User: The target is endoribonuclease YbeY from Burkholderia ambifaria.

Target sequence: MTLHVGAEPAPREEEIAEMADEPRELEFDLSVQYGDEVTGDVRKACPKRKLIAEWIEPALFSSAQLTVRFVGEEEGRTLNDGYRHKDYPTNVLTFAYDPLPDGTVIGDLVLCCPVVEKEAQEQGKPLAAHYAHLLVHGALHAQGYDHETSEEDAAEMEALEVAILAKLGFPNPYQ

Starting minibinder: MSEEKLELLIEMIDFAQTRLKYDVEAYKGENGPKVLTEEDKSEMRRLMKGVVKKGSLEENKEEFEKFKKKVQ

None of these binders has been made or tested, so all structures and outcomes are predictions.

How does the binder edit K53F fare against the starting design?

Advisor: It is predicted to fare worse. K53, on the binder's second helix, only grazes target E152, whereas F53 rests against target E152 and A155. However, binder L9, M48 and V52 lose touch with target L160, F61 and A155, respectively, which may outweigh that gain.

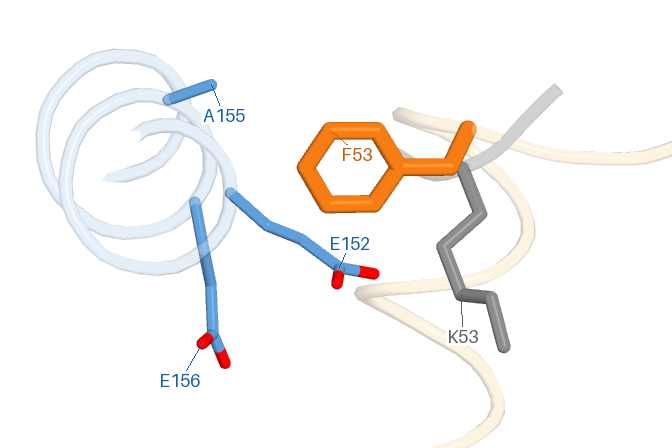
K53F is shown with target E152, A155 and E156, with the old side chain gray, the new one orange and target residues blue. Each close-up shows one of several predicted models, with close polar atoms joined by dashes; the discussion ignores those that don't recur across predictions.

User: Is the interaction likely to be reinforced by I13S, Q17H and K53R together?

Advisor: No, it is predicted to be severely undermined, and the binder cannot be placed reliably. Originally, I13 on its first helix lies against target F61, L160 and K167, while binder Q17 hydrogen-bonds to the backbone of target P58 and L60. Losing that hydrophobic side chain and amide could explain the result, but no edit is isolated.

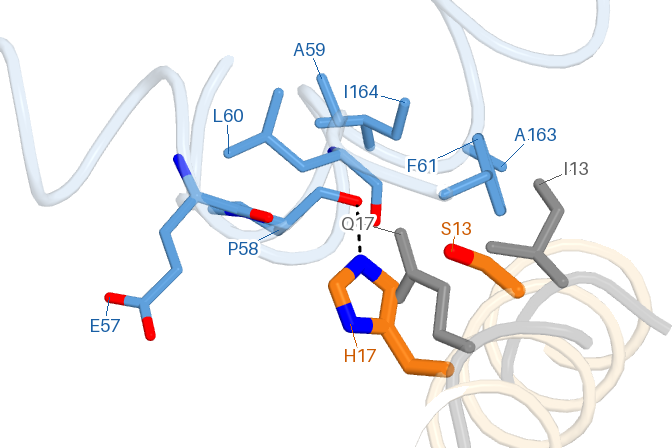
Q17H and I13S are shown with target residues including P58, L60, F61 and A163.

User: Does combining Y22S, K28E and K49L hurt binding?

Advisor: Yes, it hurts predicted binding. Binder Y22 loses its packing with target P23, and position 28 its faint contact with target A20. Binder L49 still touches target E156, but lacks lysine's contact with E152 and salt bridge to D153. Removing a positive charge beside this acidic patch is one plausible cause.

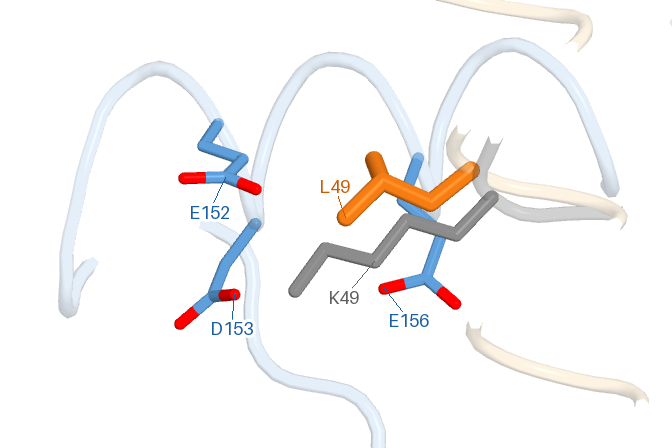
K49L is shown with target E152, D153 and E156.

User: If K21Y were the only difference from the best design so far, would binding remain the same?

Advisor: Yes, it is expected to stay about the same, so the edit is not kept. The tyrosine retains contact with target L26 and reaches target E57, hydrogen-bonding to its backbone. Meanwhile, binder I13 trades target F61 and L160 for A163, so gains and losses may cancel.

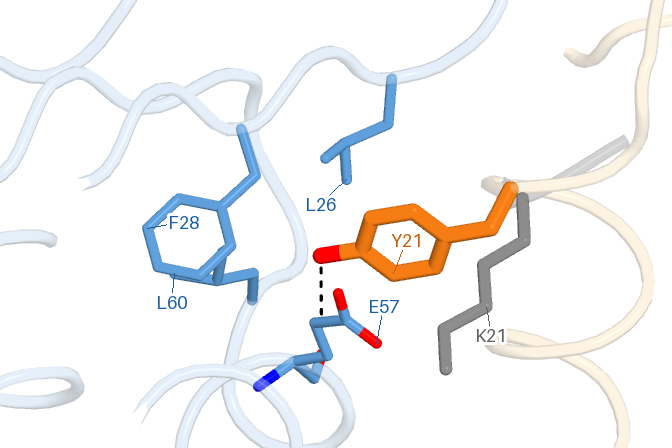
K21Y is shown with target L26, F28, E57 and L60, with the old binder overlaid on the new pose.

User: How does D14E compare with the best design so far?

Advisor: It fares worse in the predictions. D14, on the binder's first helix, forms a salt bridge with target K167, while E14 merely rests against that lysine. The charge is unchanged, which suggests that the shorter aspartate positions it better.

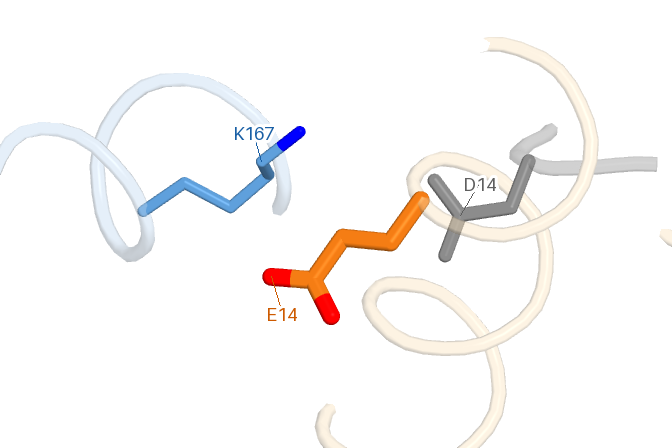
D14E is shown with target K167.

User: Is A16M likely to reinforce the interaction?

Advisor: No, predicted binding is left about as it is, and the edit is dropped. Both alanine and methionine touch target F61 from the first helix. Binder M48 loses its contact with that ring, so one methionine may simply displace the other.

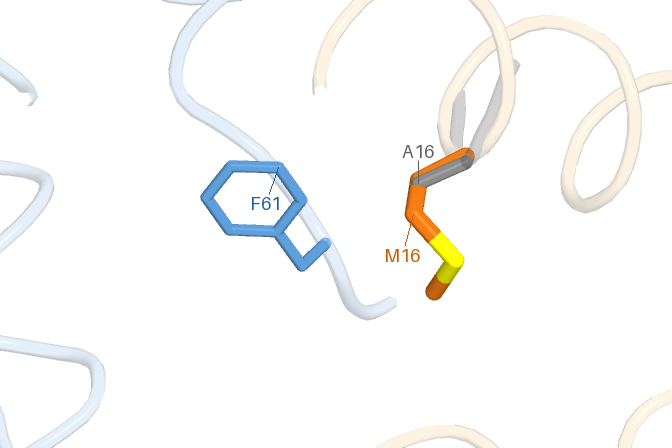
A16M is shown with target F61.

User: Does R45L hurt binding?

Advisor: Yes, it is predicted to hurt. R45, on the binder's second helix, lies against target Y145 and forms a salt bridge with target E156. Leucine keeps the Y145 contact but cannot pair with the acid, a likely cost. Binder I13 also leaves target F61 and L160 for A163.

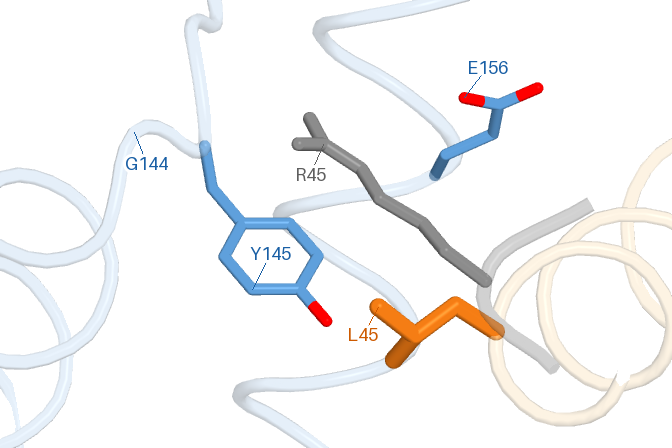
R45L is shown with target G144, Y145 and E156.

User: If K21G, D23L and E25G were the only differences, would binding remain the same?

Advisor: No, computed binding drops sharply, with no dependable bound arrangement. Beforehand, binder K21 touches target L26 and binder D23 touches target R24, while binder E25 has no stable contact. Two flexible glycines could destabilize the first helix, though their effect cannot be separated from that of D23L.

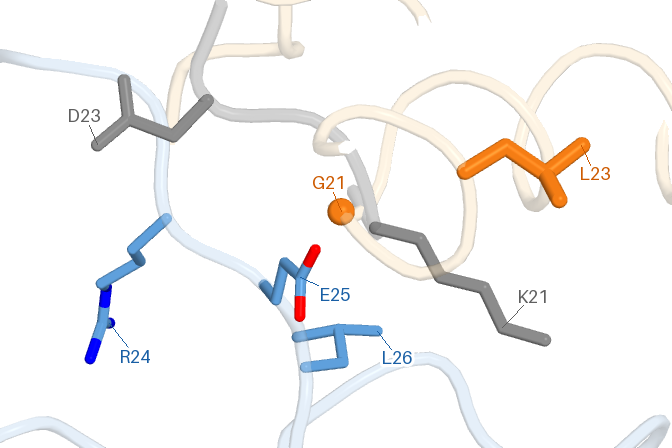
K21G and D23L are shown with target R24, E25 and L26.

User: How does A16F fare?

Advisor: It is predicted to fare far better, and replaces the starting design as the best design so far. The contacts do not explain this: binder A16 touches target F61, yet F16 makes no lasting contact with the target. The ring might instead support the binder's own fold, but that is conjecture.

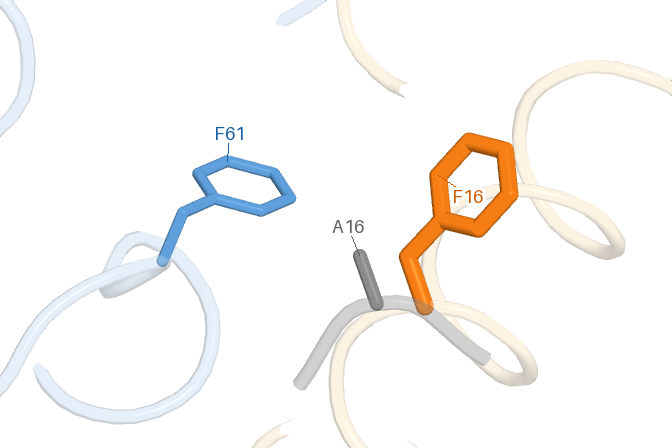
A16F is shown with target F61.

User: With A16F carried forward, is V24K likely to reinforce the interaction?

Advisor: No, modelled binding stays much the same, so the edit is not adopted. V24, on the binder's first helix, leans on target R24, whereas lysine finds no steady partner. That contact appears dispensable.

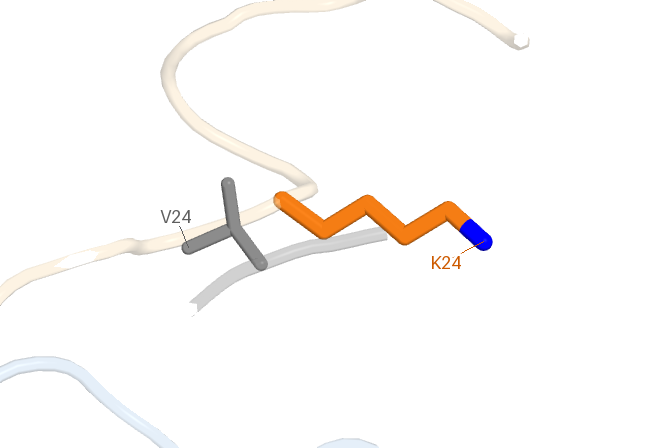
V24K is shown with the old binder overlaid on the new pose and no target residue near enough to draw.

User: Does K53L hurt binding?

Advisor: No, predicted binding is essentially unchanged, and the best design so far stands. In that design, binder K53 both touches target E152 and forms a salt bridge with it. Leucine keeps only the packing, suggesting that this charge pair adds little.

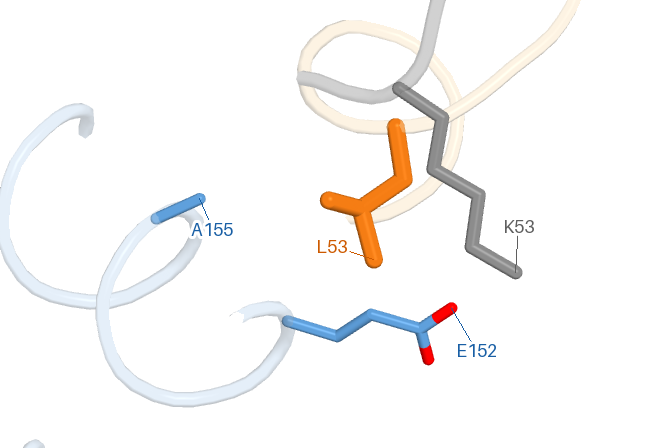
K53L is shown with target E152 and A155.

User: If V52I were the only difference, would binding remain the same?

Advisor: No, it is expected to decrease. Both side chains sit against target A155, E156 and A159 from the second helix, but binder K49 switches its salt bridge from target D153 to E156. The added bulk may disturb a snug fit against the alanines.

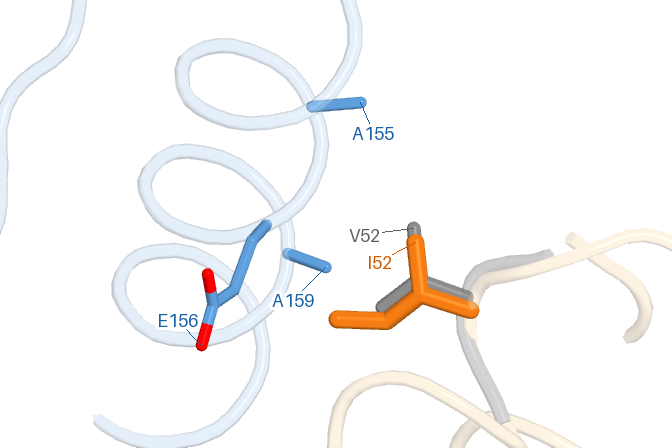
V52I is shown with target A155, E156 and A159.

User: How does the trial combining L20P, K21Y and V24K fare?

Advisor: It fares far worse in the predictions, and the binder shifts on the target. Binder L20 lies against target F61, whereas P20 only brushes target R24. Binder position 21 moves from target E25 to L26, and position 24 lets go of target R24. Helix-breaking proline is the likeliest cause, since the other edits are each about neutral alone, although the K21Y trial lacks A16F.

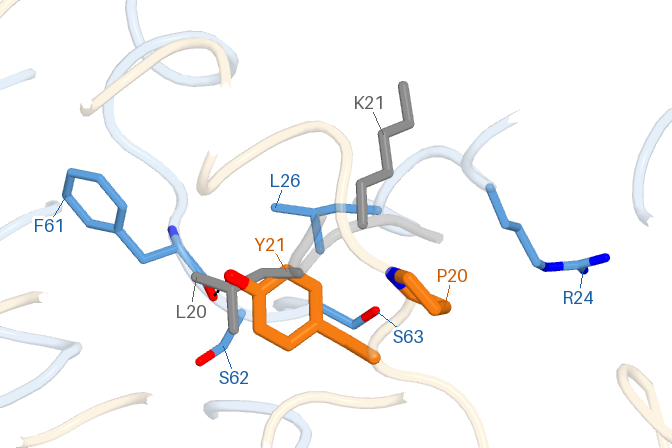
K21Y and L20P are shown with target residues including R24, L26 and F61, with the old binder overlaid on the new pose.

User: Is the interaction likely to be reinforced by R45M?

Advisor: No, it is predicted to be greatly undermined. Methionine keeps target Y145 and reaches F61, but loses the salt bridge to E156. Despite some new contacts elsewhere, binder I13, L20 and K49 also lose target L160, F61 and D153, respectively. Together with R45L, this suggests that hydrophobic packing cannot replace arginine's charge here.

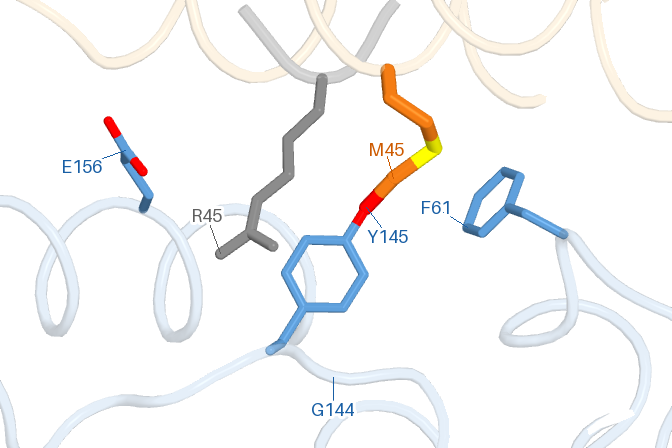
R45M is shown with target F61, G144, Y145 and E156.

User: Does combining V24K, K49R and K53L hurt binding?

Advisor: No, it helps predicted binding, and all three edits are kept. Binder R49 gives up contact with target E152, but retains the salt bridge to D153 and adds one to E156. Binder L53 rests on target E152, while binder K24 only skims target P23, R24 and E25. Arginine's broad charged group plausibly suits the neighboring acids, and the other edits are about neutral alone, but no trial isolates K49R.

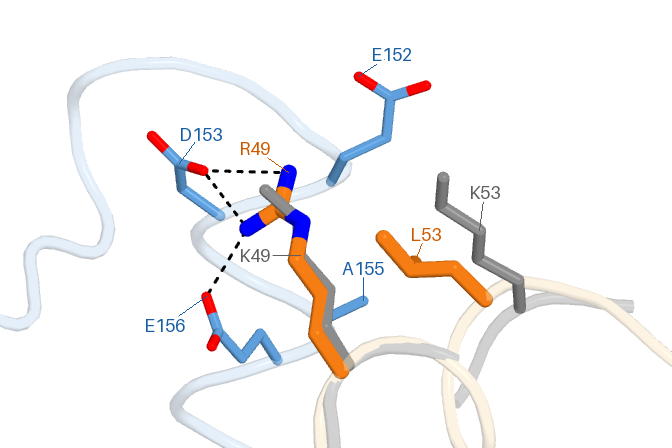
K49R and K53L are shown with target E152, D153, A155 and E156.

User: Which design is best overall?

Advisor: The one carrying A16F, V24K, K49R and K53L. It is predicted to bind far better than the starting design, with a confidently modelled interface.

Final sequence: MSEEKLELLIEMIDFFQTRLKYDKEAYKGENGPKVLTEEDKSEMRRLMRGVVLKGSLEENKEEFEKFKKKVQ

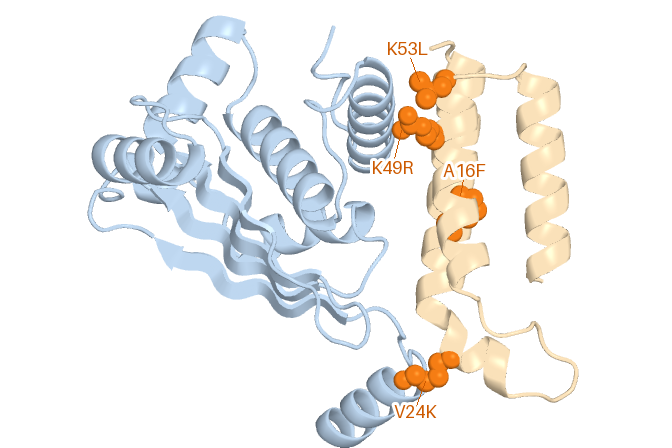
The final complex is shown with the target pale blue, the binder pale orange and the side chains of A16F, V24K, K49R and K53L as orange spheres.

User: What does this target want from a binder?

Advisor: The predictions favor a hydrophobic center flanked by matched charges. Binder L6, L9, I10, I13, L20, M48 and V52 cover the target surface around F61, A159, L160 and A163, while binder Q17 offers an amide to the backbone of target P58 and L60. A short acid at binder position 14 suits target K167, and arginines at 45 and 49 suit the target's acidic D153 and E156. Phenylalanine is strongly favored at binder position 16 despite lacking a steady target contact, while position 24 accepts valine or lysine, and 53 lysine or leucine.

In the binder, the predictions disfavor uncharged replacements for R45, lengthening D14, enlarging V52 and phenylalanine at 53. Less directly, the combined edits argue against replacing I13 and Q17, removing the charge at 49, or putting proline or glycine into the first helix.